# Designing a minibinder against the ZCCHC17 S1 domain

The surface this binder covers is a set of beta strands and their neighboring loops, where aromatic and aliphatic side chains lie alongside lysines and arginines. It belongs to the S1 motif domain of mouse zinc finger CCHC domain-containing protein 17 (ZCCHC17).

Target sequence: YTIFQGEVAMVTDYGAFIKIPGCRKQGLVHRTHMSSCRVDKPSEIVDVGDKVWVKLIGREMKNDRIKVSLSMK

Starting binder, 80 residues: SSARQVALLRAVFNSVPRLVRALLATGRKFSRSTVERLLRNVLDREIRIWTKRGFTEDDVYDNFDLLVDAMRDDIRRLIQ

The predicted pose of the binder on its target:
Amino acid sequence: YTIFQGEVAMVTDYGAFIKIPGCRKQGLVHRTHMSSCRVDKPSEIVDVGDKVWVKLIGREMKNDRIKVSLSMK
Amino acid sequence: SSARQVALLRAVFNSVPRLVRALLATGRKFSRSTVERLLRNVLDREIRIWTKRGFTEDDVYDNFDLLVDAMRDDIRRLIQ
């Protein structure tokens, strides 16, 4: 698994979008991947600007764009 | 500018989930192509509002795609 420290770019009700070092692309930490406990409000777990450790759990091509899935678990 | 880009992303992240919730509230089912078109129409409208040219950087489109994927369970409930 690839593990790195990223910066929280935006927080939504569905999860957090993470800036990836050395990459223009952002990744998504889905709400279900933010904690071992149930996360109702992602904004209670992280804030914009936070540095967080994430694991790359998926990469997929859709519409000629790469979707990057990340985990904080 | 960078500030208008951030505003565009925030507007997209507010408007797209709002459409999905409104569609779910109708109790109706839609074809996948109809849902995809309605979601794209919201994105295009926000781009028109926040940009002079009616188009934007690839990162806005990339984040739209990530947001749609994050809502996959809700969207699946809309599909016939």
């Amino acid at each position: 698994y690839t593990i790195f420290q990223g910066e929280v770019a935006m927080v939504t009700d569905y999860g957090a979008f993470i800036k990836i070092p050395g990459c223009r692309k952002q990744g998504l930490v889905h709400r279900t991947h933010m904690s071992s406990c149930r996360v109702d409000k992602p904004s209670e777990i992280v804030d914009v600007g936070d540095k967080v450790w994430v694991k790359l759990i998926g990469r997929e091509m859709k519409n000629d764009r790469i979707k990057v899935s990340l985990s904080m678990k | 500018s960078s500030a208008r880009q951030v505003a565009l992303l925030r507007a997209v992240f507010n408007s797209v989930p709002r459409l999905v919730r409104a569609l779910l509230a109708t109790g109706r089912k839609f074809s996948r192509s109809t849902v995809e078109r309605l979601l794209r129409n919201v994105l295009d409208r926000e781009i028109r509002i926040w940009t002079k040219r009616g188009f934007t950087e690839d990162d806005v489109y990339d984040n739209f795609d990530l947001l749609v994927d994050a809502m996959r369970d809700d969207i699946r409930r809309l599909i016939q």

The binder meets the target with helices 1 and 3. All structures and outcomes here are computed rather than measured, so read every effect on binding as a prediction. Each mutant is made from, and compared with, the reference: the best design so far.

## Helix 1 and the target's basic loops

What do F13V and Y61L do together? Binder Phe13, in helix 1, rests on target Met10, Thr12 and Phe17, while Tyr61, in helix 3, lies against target Arg65.

Result: The mutant outperforms in silico and becomes the reference. Val13 keeps Met10 and makes a backbone hydrogen bond to target Tyr14, while Leu61 stays against Arg65. New packing by binder Val6 and Leu9 suggests that helix 1 settles differently, but neither edit can be credited alone.

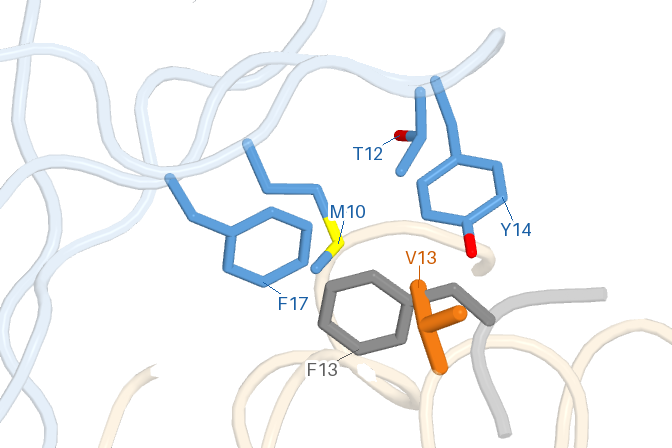
F13V near target Met10, Thr12, Tyr14 and Phe17, with the old side chain gray, the new one orange and target residues blue. These views use one predicted model apiece and draw its polar contacts as dashes; some don't hold up in repeat predictions, and the text doesn't count them.

How does Q5N fare, shortening a helix 1 glutamine that touches target Arg24?

Result: The predicted effect is neutral, and the reference stands. Asn5 hydrogen-bonds to the Arg24 backbone, perhaps trading one modest contact for another.

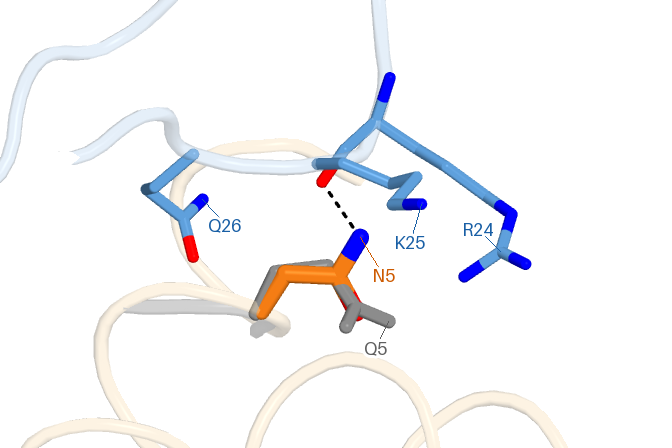
Q5N beside target Arg24, Lys25 and Gln26.

## The middle of helix 3

What happens with N63Q plus R72I? Binder Asn63 only grazes target Gln26, and Arg72 leans on target His30.

Result: The predicted effect is strongly negative, and both edits are dropped. The binder can no longer be placed reliably. Branched isoleucine may lack arginine's reach toward His30, though the pair leaves the cause open.

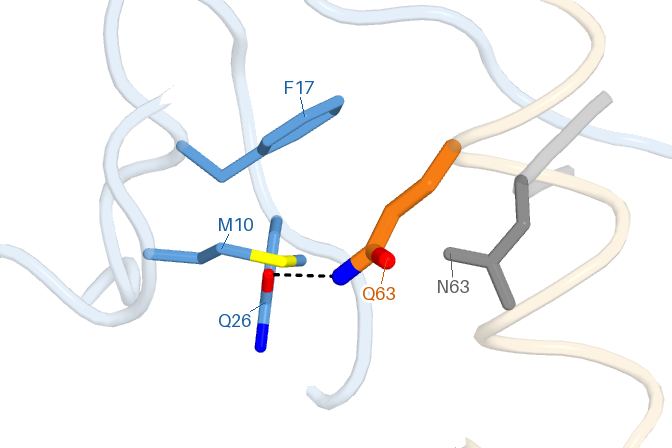
N63Q with target Met10, Phe17 and Gln26.

What about D69Q, which puts a longer, neutral amide where binder Asp69 touches target Leu28?

Result: This mutant underperforms in silico, so Asp69 stays. There is no dependable model of its contacts, but losing a negative charge near target Lys67 is a plausible cost.

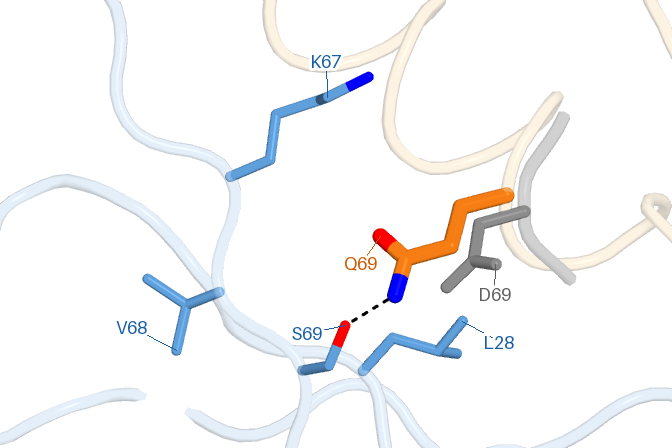
D69Q near target Leu28, Lys67, Val68 and Ser69.

## Helix 2 and the target's aromatic patch

Does the charge reversal D44R matter? Binder Asp44, in helix 2, has no consistent contact with the target.

Result: Predicted binding is essentially unchanged, and the edit is not kept. Arg44 finds no steady partner either, probably because it is too far away.

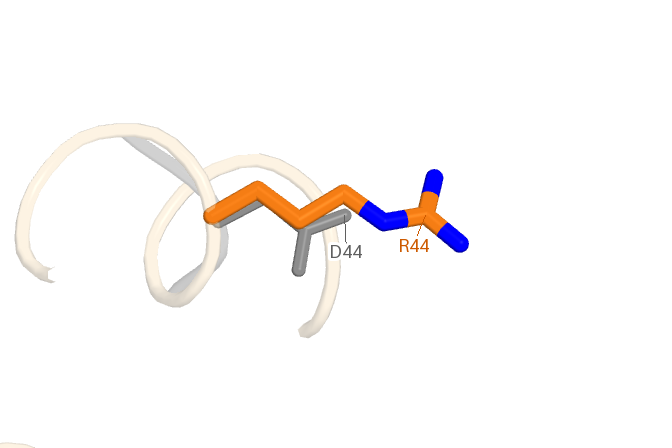
D44R, with no target residue close enough to show.

What does P17L do where a helix 1 proline meets target Tyr14?

Result: It is predicted to stabilize the complex and joins the reference. Leu17 still touches Tyr14, binder Asp74 regains a hydrogen bond to that tyrosine, and binder Val13 reaches target Phe17. Leucine may cover the ring better while also making a more regular helix than proline allows.

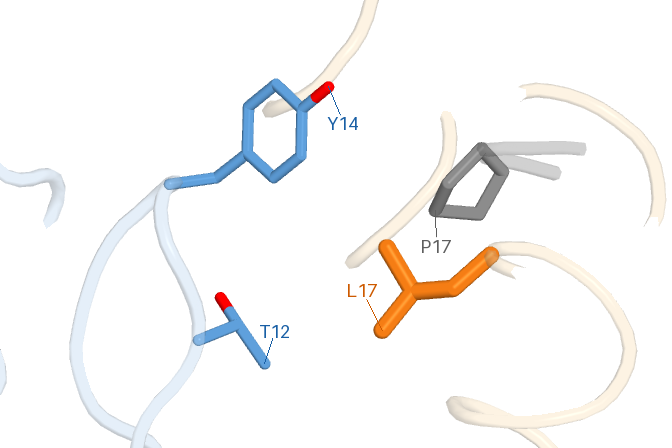
P17L beside target Thr12 and Tyr14.

How do L17V and D69W fare together? Binder Leu17 rests on target Tyr14, and in this reference Asp69 forms a salt bridge with target Lys67.

Result: The predicted effect is negative, and neither edit is kept. Val17 has no steady target contact, while Trp69 touches Lys67 without pairing with its charge. Shorter reach and the lost salt bridge could both contribute.

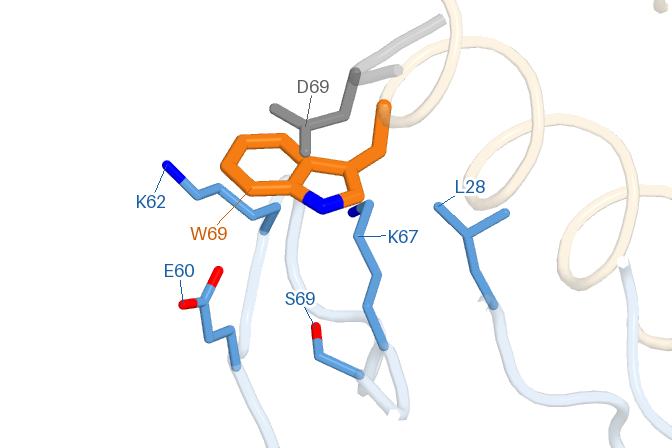
D69W among target Leu28, Glu60, Lys62, Lys67 and Ser69.

What follows from V13F with D58N? Binder Val13 contacts target Met10 and Phe17, and Asp58, in helix 3, lies against target Arg65.

Result: The pair outperforms in silico, giving a new reference. Phe13 spans target Met10, Thr12 and Tyr14, Asn58 keeps Arg65, and binder Leu66 adds target Gln26 and Leu28. The broad ring may suit this patch, but swaps in both directions at position 13 have now accompanied gains, each with a second edit.

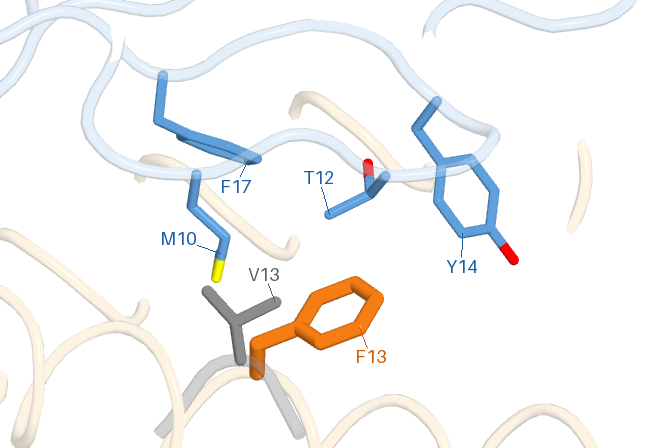
V13F against target Met10, Thr12, Tyr14 and Phe17.

## Across the target's strands

What does R72A alone do, trimming the binder arginine that lies against target His30?

Result: It is predicted to destabilize the complex severely and is discarded. No reliable binding arrangement emerges. This single edit shows that the prediction depends on Arg72, possibly because its long chain and flat guanidinium group fit against the histidine ring.

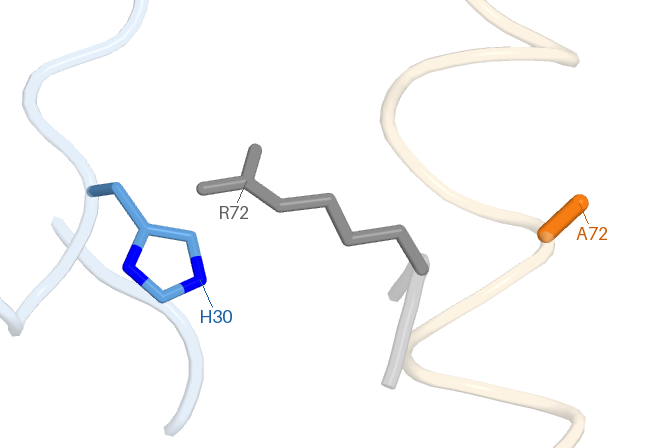
R72A laid onto the earlier design's pose, beside target His30.

How about L9I with D74K? Binder Leu9 sits among target Met10, Phe17 and Gln26, while Asp74 both touches and hydrogen-bonds to target Tyr14.

Result: The mutant underperforms by a wide margin in silico, so the reference holds. Its placement on the target is uncertain. Isoleucine branches closer to the backbone, and lysine cannot accept a hydrogen bond as aspartate does, so either edit might be responsible.

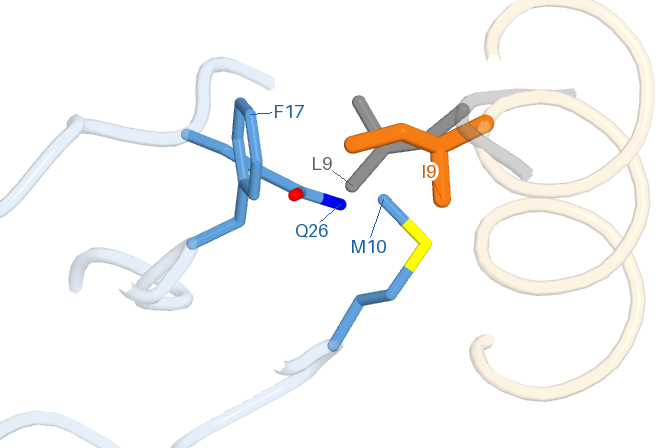
L9I among target Met10, Phe17 and Gln26.

What comes of F13L plus R72T? Binder Phe13 covers target Met10, Thr12 and Tyr14, and Arg72 meets target His30.

Result: A large negative effect is predicted, and both edits are set aside. The modeled complex is too uncertain to read. Losing Arg72 could be enough, judging by R72A, so this says little about Leu13.

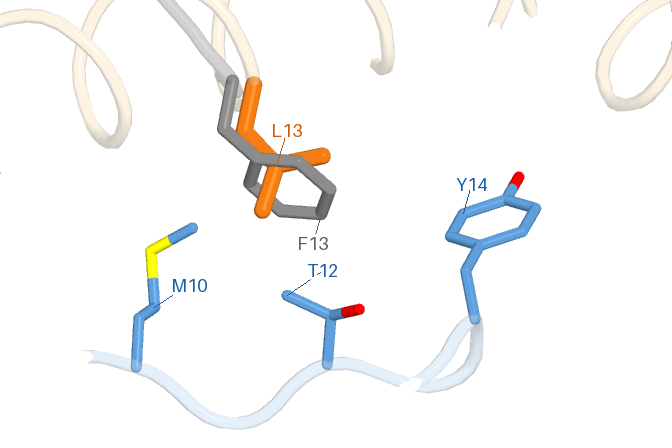
F13L laid onto the earlier design's pose, near target Met10, Thr12 and Tyr14.

What if L67Q puts a polar side chain where a helix 3 leucine touches target Phe17?

Result: The mutant performs about the same in silico and is not adopted. Gln67 still contacts Phe17, suggesting that its methylene groups can stand in for leucine.

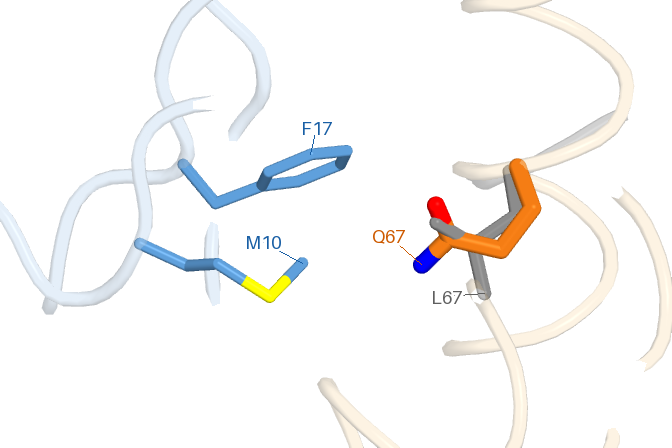
L67Q near target Met10 and Phe17.

And what does L67I do at that same contact with target Phe17?

Result: The predicted effect is positive, and Ile67 enters the reference. It keeps Phe17, which binder Phe13 now reaches too, while binder Asp69 replaces Leu66 against target Leu28. Since glutamine is tolerated, shape seems a likelier explanation than hydrophobicity alone.

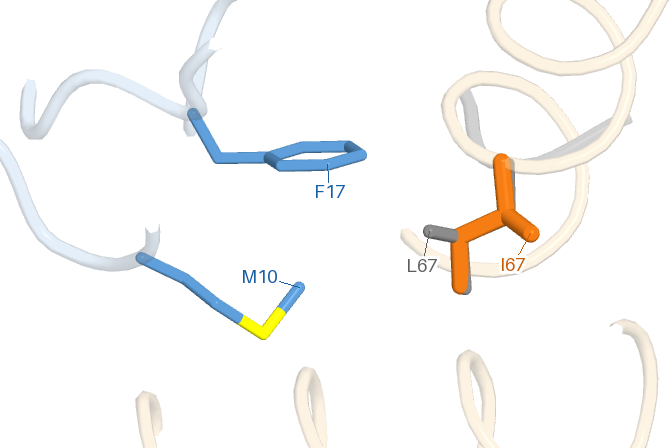
L67I near target Met10 and Phe17.

## Helix 3 around target Arg65

How does the complex respond to D65M with R72L? Binder Asp65 forms a salt bridge with target Arg65, and Arg72 rests on target His30.

Result: The pair is predicted to destabilize the complex greatly and is dropped. Met65 only brushes the target arginine, and Leu72 has no lasting partner. Both losses may count, although every mutant lacking Arg72 has fared similarly.

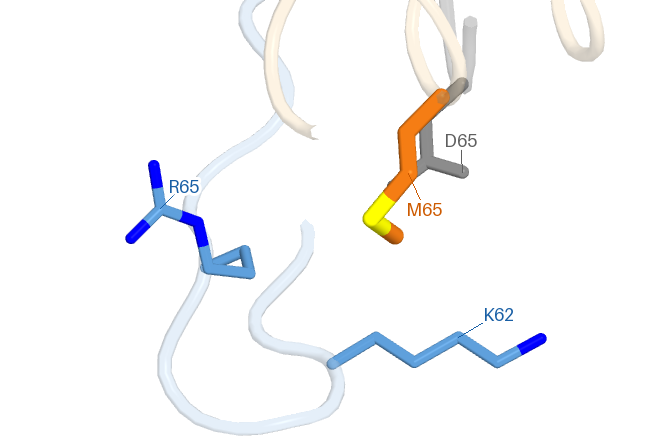
D65M beside target Lys62 and Arg65.

What do L61E and D62E bring? Binder Leu61 touches target Arg65, while Asp62 makes salt bridges with target Lys25 and Arg65.

Result: This mutant outperforms in silico and takes over as the reference. Both glutamates lie against Arg65. Glu62 keeps only the Lys25 salt bridge but adds a hydrogen bond to the backbone of target Ile66, and binder Asn58 gains one to the backbone of target Asp64. Longer reach at 62 and extra negative charge at 61 may both suit this basic region, though their shares are unknown.

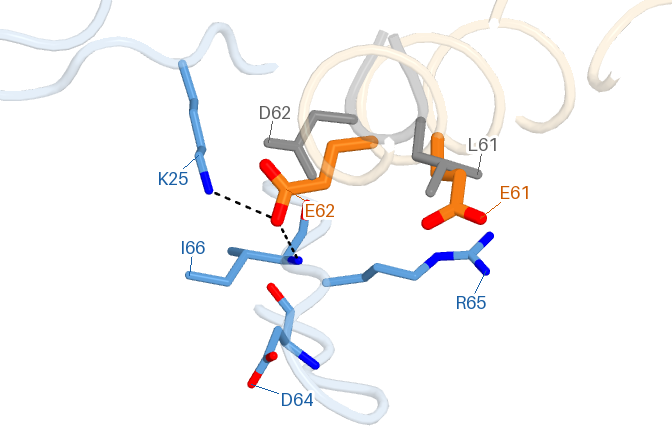
D62E and L61E with target Lys25, Asp64, Arg65 and Ile66.

What happens when D65Y places an aromatic ring where binder Asp65 pairs with target Arg65?

Result: The predicted effect is negative, so Asp65 remains. Tyr65 merely skims target Lys67. The salt bridge disappears, along with the hydrogen bonds from binder Asn58 and Glu62 to the target backbone, suggesting that the aspartate helps seat its neighbors.

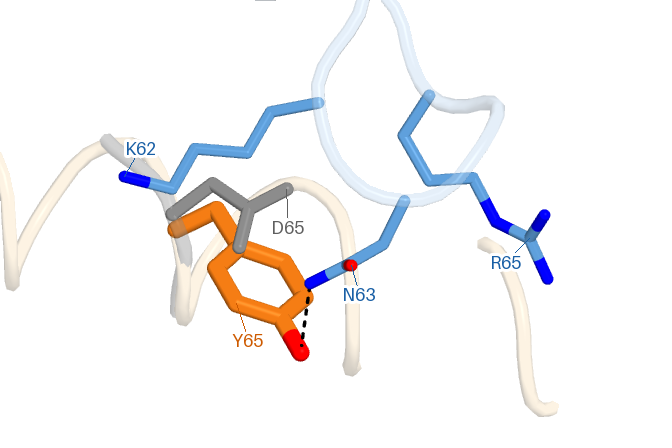
D65Y near target Lys62, Asn63 and Arg65.

## The whole interface

The best design is the L61E/D62E mutant, which far outperforms the start in silico. Its net edits are P17L, D58N, Y61E, D62E and L67I.

Final sequence: SSARQVALLRAVFNSVLRLVRALLATGRKFSRSTVERLLRNVLDREIRIWTKRGFTENDVEENFDLIVDAMRDDIRRLIQ

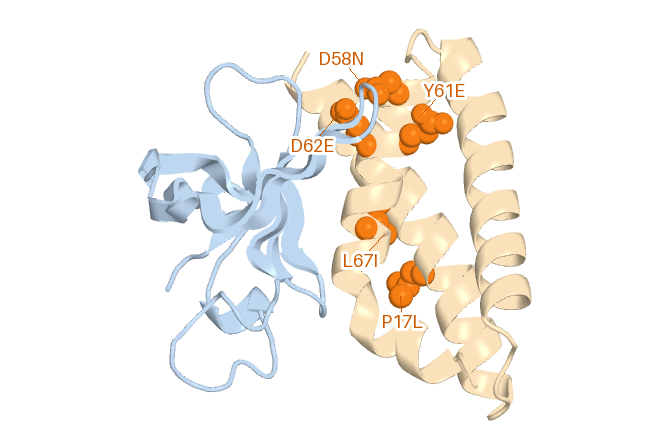
The final complex, with the target pale blue, the binder pale orange and side chains that differ from the start as orange spheres.

The predictions favor hydrophobic cover over target Met10, Tyr14 and Phe17. Single edits support leucine at binder position 17 and isoleucine at 67. Binder Leu9, Phe13 and Leu66 extend that packing, and Asp74 hydrogen-bonds to target Tyr14, though their individual contributions are untested.

Around that patch, the models favor acidic side chains facing basic ones: binder Glu61 and Asp65 at target Arg65, Glu62 at target Lys25, and Asp69 at target Lys67. They argue against trading the aspartates at 65 and 69 for larger neutral residues. Above all, they favor keeping binder Arg72 against target His30, since every mutant that replaces it is predicted to bind far worse.